Fitting a minibinder to a GxxExxY protein

How does a small protein cover a surface that is oily in the middle and charged around the edges? This site on a GxxExxY protein sets aromatic side chains from a helix and a strand among arginines, lysines and acids. A binder has to bury the rings without stranding the charges. All structures and binding effects described here are computed predictions, with no measurement behind them.

Target sequence: MAEATLKRRDLIYPELSYKIVGILYETFNSLGYGYKETYYQRAIAANLKSNKLFFKEQVLAMVKFKGNVIGKFYLDFLIKDKIILEIKKIDRFSKQEINQVSGYLKATGLKLGILAHFTRDGIKFKRVLNDDSYIRKN

Starting minibinder, 82 residues: GKPIAEMTDADLVASARETAEQIERDLAAGNFDDDTDQAIFYVAYLAHKLPKSDPDRAELLSSYKTLLERNGLNTEGLFSID

Structure prediction before any mutation:
């Protein structure tokens, strides 16, 4: 084993992540490229439901500083109260989008977000970890 | 590459094995980035698309689970064989 030299990410929520990623692939396989982002969101919601995964859509989250709300955002999906799923229809991940999901994780205290892009070539996704959860609770 | 919807069973096996070999090389080199993370779930998805009766499916899931666990990764539920 390479334990002596490895800097690894553990797989956080591997079973739930697998189920979500499978739903992303099945959604794109069924629809193909070319639809509005909201159509993919609706199809994902339908597939989450048919797979009996508990989820919430458009979840309000607040950024607080010293007891004051300084910002609001809406999560596309919160799945089993554990994983944020954000959907974008663009061909490339951007630093801004990754930073946005990181901010969501910090504000909510959740461990893991999945940023998914529906591209011409298929689904691309990135699992974004909350740094605090990476160090302490996993 | 070919869209997953257009892949034959042989395409699924070949792509899963090739990707798993790249993952093994990355892990042996001490590399684990977002592409490696994504590839791990991609192989699992391809393997599970094979028919349950396909002997390549069972072999692929078992050998790939062993690969990941040998490298210290938590595979809880990721490669369950039905």
């Amino acid at each position: 084993m390479a334990e002596a030299t490895l800097k690894r990410r553990d797989l956080i929520y591997p079973e739930l992540s697998y189920k979500i990623v499978g739903i992303l692939y099945e959604t794109f396989n069924s629809l193909g490229y070319g639809y509005k982002e909201t159509y993919y969101q609706r199809a994902i919601a339908a597939n989450l439901k048919s797979n009996k995964l508990f989820f919430k859509e458009q979840v309000l989250a607040m950024v607080k500083f010293k007891g004051n709300v300084i910002g609001k955002f809406y999560l596309d999906f919160l799945i089993k109260d554990k994983i944020i799923l954000e959907i974008k229809k663009i061909d490339r991940f951007s630093k801004q989008e990754i930073n946005q999901v990181s901010g969501y994780l910090k504000a909510t205290g959740l461990k893991l977000g999945i940023l998914a892009h529906f591209t011409r070539d298929g689904i691309k996704f990135k699992r974004v970890l909350n740094d605090d959860s990476y160090i302490r609770k996993n | 590459g070919k869209p997953i919807a257009e892949m034959t069973d042989a395409d699924l096996v070949a792509s899963a094995r090739e990707t798993a070999e790249q993952i093994e090389r990355d892990l042996a080199a001490g590399n684990f980035d977002d592409d490696t993370d994504q590839a791990i779930f991609y192989v699992a998805y391809l393997a599970h698309k094979l028919p349950k009766s396909d002997p390549d499916r069972a072999e692929l899931l078992s050998s790939y689970k062993t690969l990941l666990e040998r490298n210290g990764l938590n595979t809880e539920g990721l490669f369950s064989i039905d």

The binder lays its second helix across the site, with F41, Y42 and Y45 against the target and loops on either side. Each mutant is built on the current lead and compared with it.

H48T/G77K ranks worse than the starting design. Binder H48, on the second helix, rests against target Y18 and hydrogen-bonds to it, while loop residue G77 grazes target E15. Threonine may be too short, or the loop may need glycine's flexibility, but the mutant's placement is too uncertain to say.

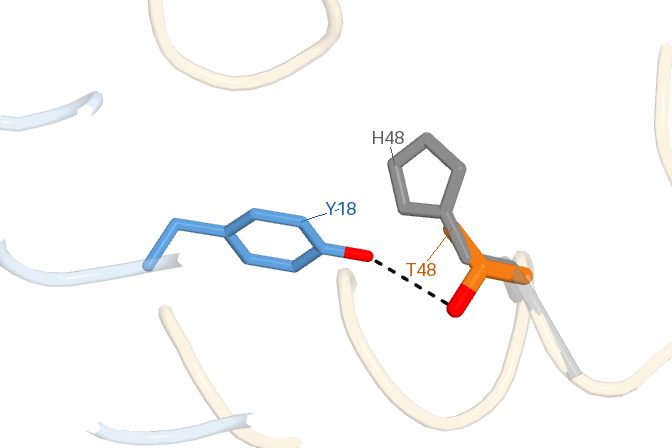
H48T beside target Y18, with the old side chain in gray, the new one in orange and target residues in blue. Throughout, dashed lines are the polar contacts of just the one model drawn; a bond that most other predictions lack is treated as absent in the text.

F41L/L73K is a poorer predicted binder. Binder F41 sits centrally against target L11, P14, S17, Y18, V21, F125 and R127, whereas loop residue L73 only brushes the target. No reliable complex emerges. Shrinking the central ring is the natural suspect, though the paired edit prevents a firm assignment.

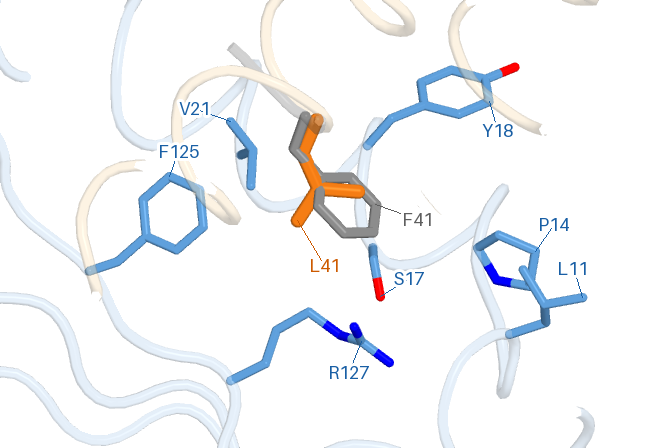
F41L among target L11, P14, S17, Y18, V21, F125 and R127.

R70K ranks about level with the current lead. Neither side chain at this position in the binder's third helix keeps hold of the target, and the charge is conserved. The starting design stays.

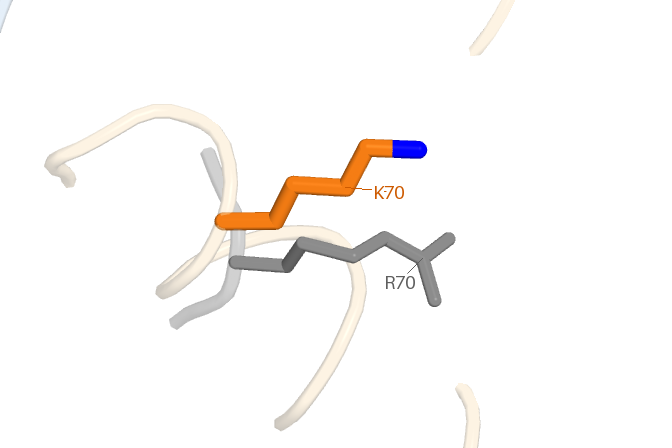
R70K, with no target residue near enough to draw.

A5R/I81F is favored by the calculation and becomes the current lead. Near the binder's C-terminus, F81 settles against target Y18, where isoleucine had no lasting contact. R5 only skims target N29, which alanine lay against. Binder Q38 gains a hydrogen bond to the backbone of target F125, while H48 loses its bond to Y18. The new aromatic contact plausibly helps, though neither edit is tested alone.

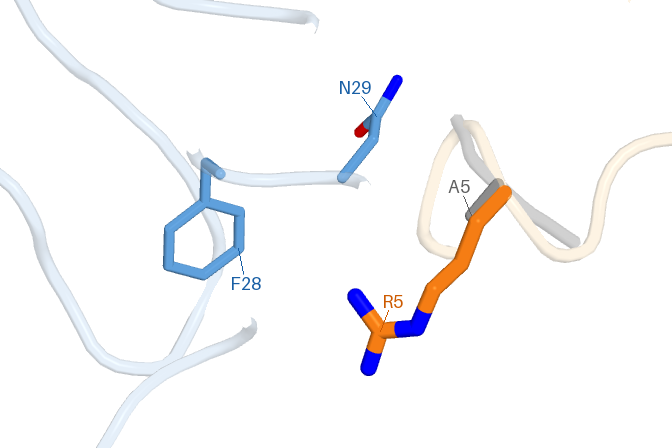
A5R near target F28 and N29.

F32V/F81G scores far below the current lead. Binder loop residue F32 lies against target R9, but valine merely grazes target L6, and glycine at 81 gives up target Y18. The salt bridge to target K126 also passes from binder D34 to D35. Removing both rings probably leaves too little surface buried.

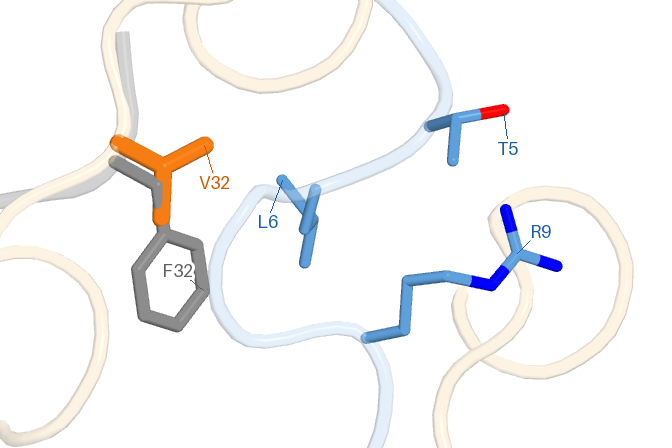
F32V near target T5, L6 and R9.

L73R is expected to be a stronger binder and is carried forward. Leucine hardly reaches target D10, whereas the long, positive arginine forms a salt bridge with it. Next door, binder N74 gains a hydrogen bond to that residue's backbone and a contact with target L11. This single edit seems to secure the surrounding loop.

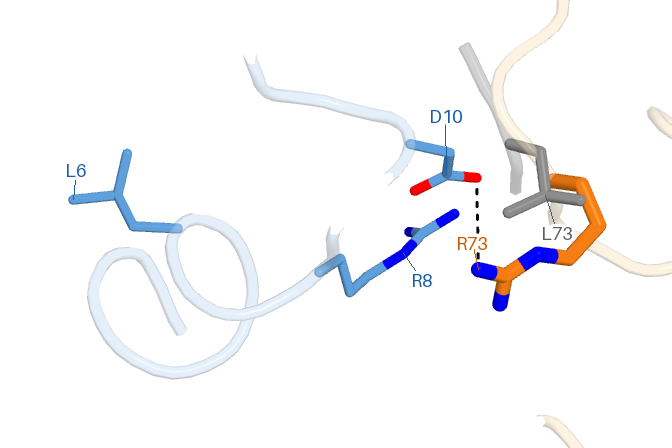
L73R near target L6, R8 and D10.

R73E/F81L ranks far worse. It puts a negative charge where the binder paired with target D10 and removes the ring lying on target Y18 and G22. Repulsion and poorer packing could both contribute, but the calculation cannot place this mutant with confidence.

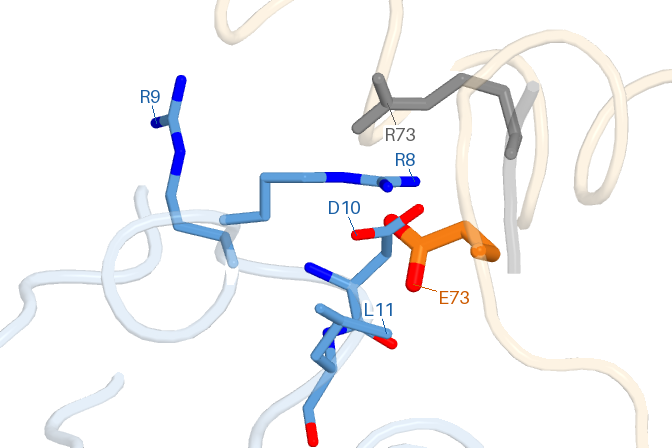
R73E, laid onto the earlier design's pose, with target R8, R9, D10 and L11.

D34E/L78W is strongly disfavored. Binder D34, on the second helix, forms salt bridges with target R9 and K126. Glutamate keeps the charge yet only brushes K126, suggesting that length matters. In the binder's loop, W78 meets target P14 in place of leucine's partner Y18, and N74 loses its contacts with target D10 and L11. Either edit could be responsible.

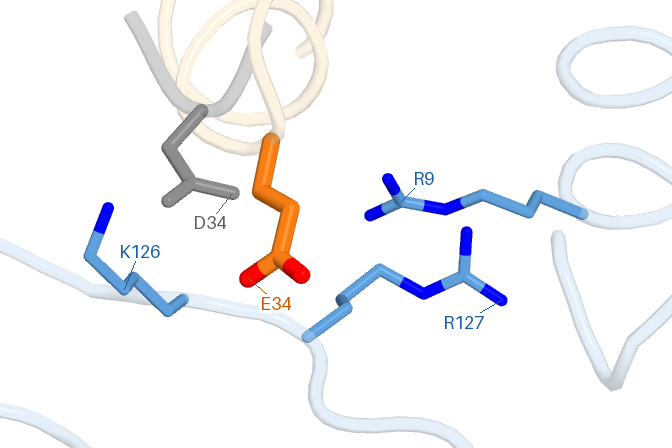
D34E near target R9, K126 and R127.

Q38Y/R73K is a much poorer predicted binder, with no dependable docking geometry. Binder Q38 hydrogen-bonds to the target's strand backbone at I123 and F125, a job for which its amide is better shaped than a bulky phenol. Lysine at 73 stays positive but may not reproduce arginine's pairing with target D10.

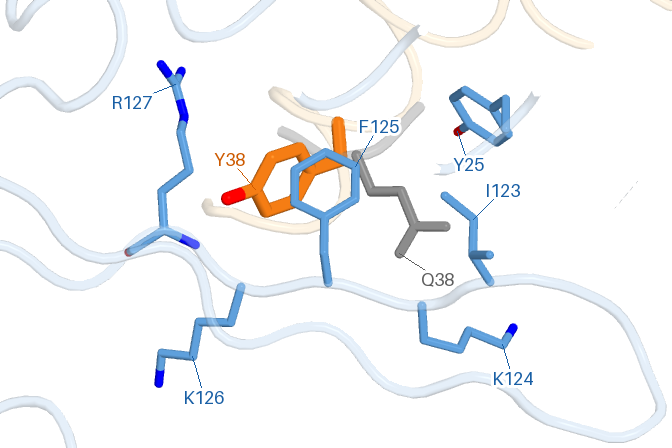
Q38Y, laid onto the earlier design's pose, with target Y25 and I123 through R127.

R73F scores far below the current lead. The ring finds target R8 and L11 but cannot replace the salt bridge to D10. The binder shifts, separating its D34 from target R9 and breaking its Q38 bond to the F125 backbone. The charge pair apparently helps position the whole interface.

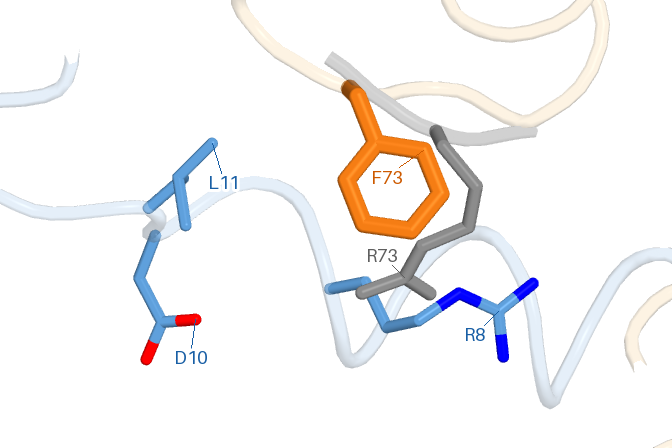
R73F near target R8, D10 and L11.

With F41W/A44Y, the design ranks far worse. Both helix positions keep contact with target Y18, but W41 no longer reaches target R127. The binder also loses the D34 salt bridge to target R9, and its Y45 and K49 lose their bonds to target E26. The added bulk may prop the helix away from its polar partners.

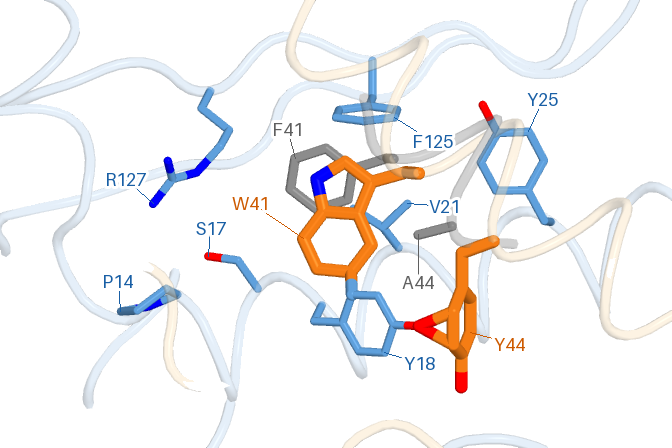
F41W/A44Y with target P14, S17, Y18, V21, Y25, F125 and R127.

Y45N is expected to be a much weaker binder. Binder Y45 covers target G22, Y25 and E26 and hydrogen-bonds to E26 and N29. Asparagine is polar too, but probably too short to span this stretch of helix, and the modelled complex becomes uncertain.

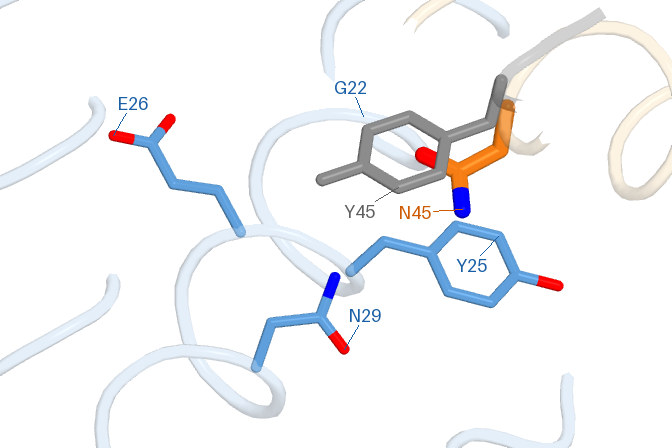
Y45N near target G22, Y25, E26 and N29.

I4M/R5A ranks better and takes over as the current lead. In the binder's N-terminal loop, methionine lies against target Y25, where isoleucine touched N29. The restored alanine now rests on N29, replacing arginine's hydrogen bond to its backbone. Binder Y45 also loses its bond to N29. Flexible methionine against an aromatic face may outweigh these losses, though the edits are not separated.

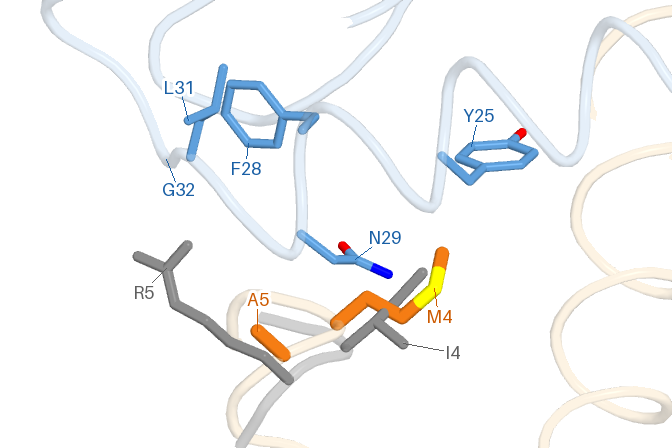
I4M/R5A near target Y25, F28, N29, L31 and G32.

The calculation strongly disfavors D34E/N74K and finds no trustworthy arrangement for it. The edits disturb binder D34's salt bridges to target R9 and K126, along with binder N74's hydrogen bonding to D10 and contact with L11. Both short polar residues may suit their spacing better than longer ones do.

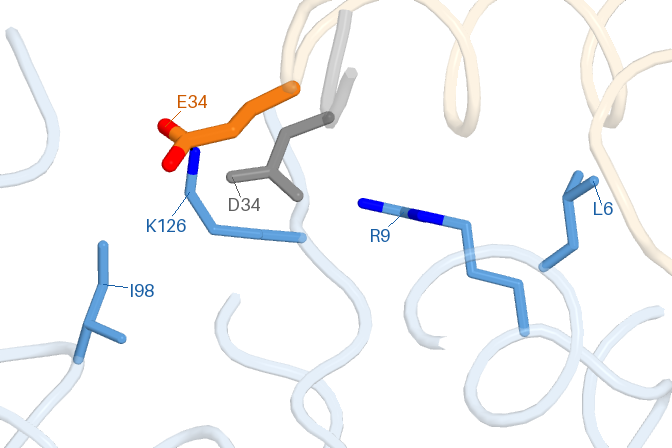
D34E near target L6, R9, I98 and K126.

Y42F ranks far worse and leaves the binder's position unresolved. Binder Y42, on the second helix, lies against target Y25, as phenylalanine should also be able to do. Only a hydroxyl is removed, and the contacts do not explain why it matters.

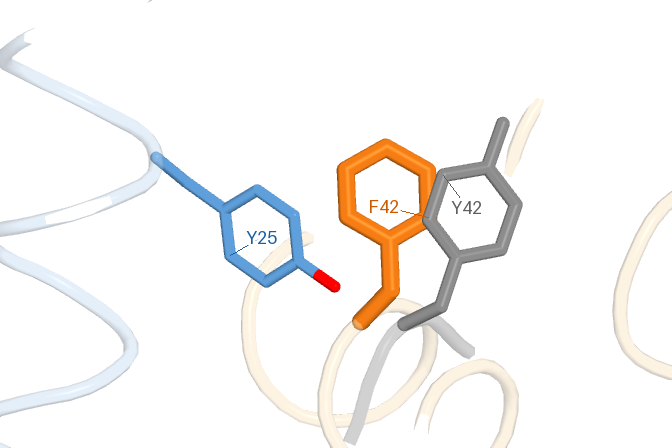
Y42F beside target Y25.

R73F, now on the lead carrying M4, is again a much poorer predicted binder. The ring touches target R9 and L11, the D10 salt bridge disappears and the binder shifts. Binder D34 parts from target R9, and N74 from D10 and L11, reinforcing the case for arginine.

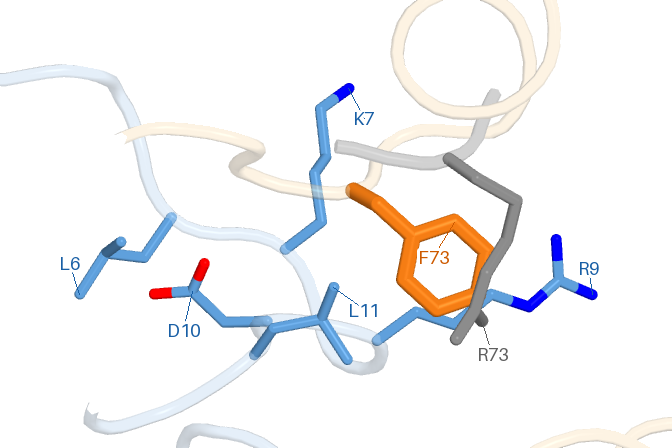
R73F near target L6, K7, R9, D10 and L11.

F81W scores below the current lead. Tryptophan keeps target Y18 and G22 and adds K19, but neighboring binder S80 loses its backbone hydrogen bond to K19. Binder M4 also leaves target Y25, and binder D37 comes close to the like-charged target D10. The larger ring seems to gain contact at the expense of fit elsewhere.

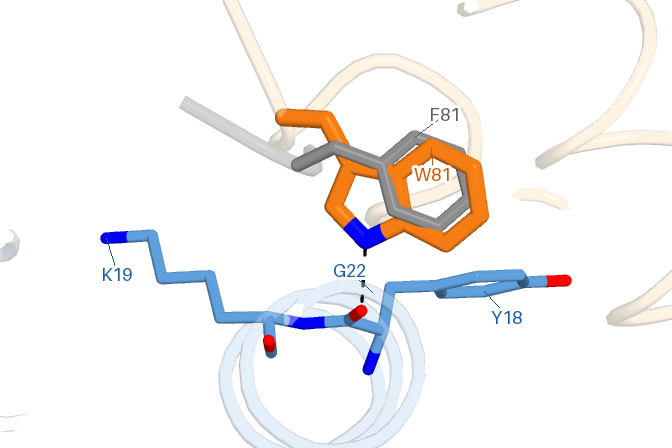
F81W near target Y18, K19 and G22.

F32Y/Y42V ranks far worse, and no convincing complex forms. It adds a hydroxyl to the binder ring lying on target L6 and K7, and removes the ring facing target Y25. Since Y42F alone is already costly, position 42 could account for the drop, leaving F32Y's effect unknown.

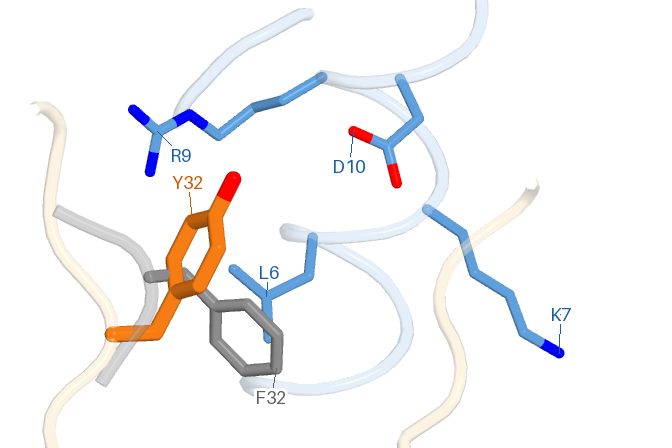
F32Y near target L6, K7, R9 and D10.

The best design overall differs from the start by I4M/L73R/I81F. It ranks far better than the starting design, and its interface is confidently predicted.

Final sequence: GKPMAEMTDADLVASARETAEQIERDLAAGNFDDDTDQAIFYVAYLAHKLPKSDPDRAELLSSYKTLLERNGRNTEGLFSFD

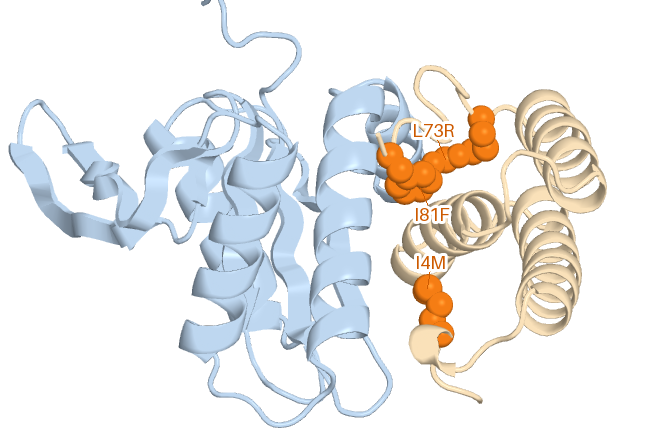
The final complex, with the target in pale blue, the binder in pale orange and side chains that differ from the start as orange spheres.

For this target, the predictions favor an aromatic center of the right size. Binder F41 covers target Y18, V21 and F125, Y42 and Y45 meet target Y25, and F81 lies on target Y18 and G22. Single edits support tyrosine at 42 and 45, and phenylalanine over tryptophan at 81. At the margins, binder M4 rests on target Y25 and F32 on target L6 and K7.

Around that center, they favor well-matched polar partners, most clearly an arginine at binder position 73 for target D10. Binder D34 and D37 pair with target R9, K126 and R127, Q38 bonds to the strand backbone, and N74 holds target D10 and L11. The case for keeping D34, Q38, F41 and N74 rests on paired edits and is less certain. The calculations argue against trading the salt bridge at 73 for a ring, enlarging or shrinking the central aromatics, and assuming that a similar side chain will serve at a contact position.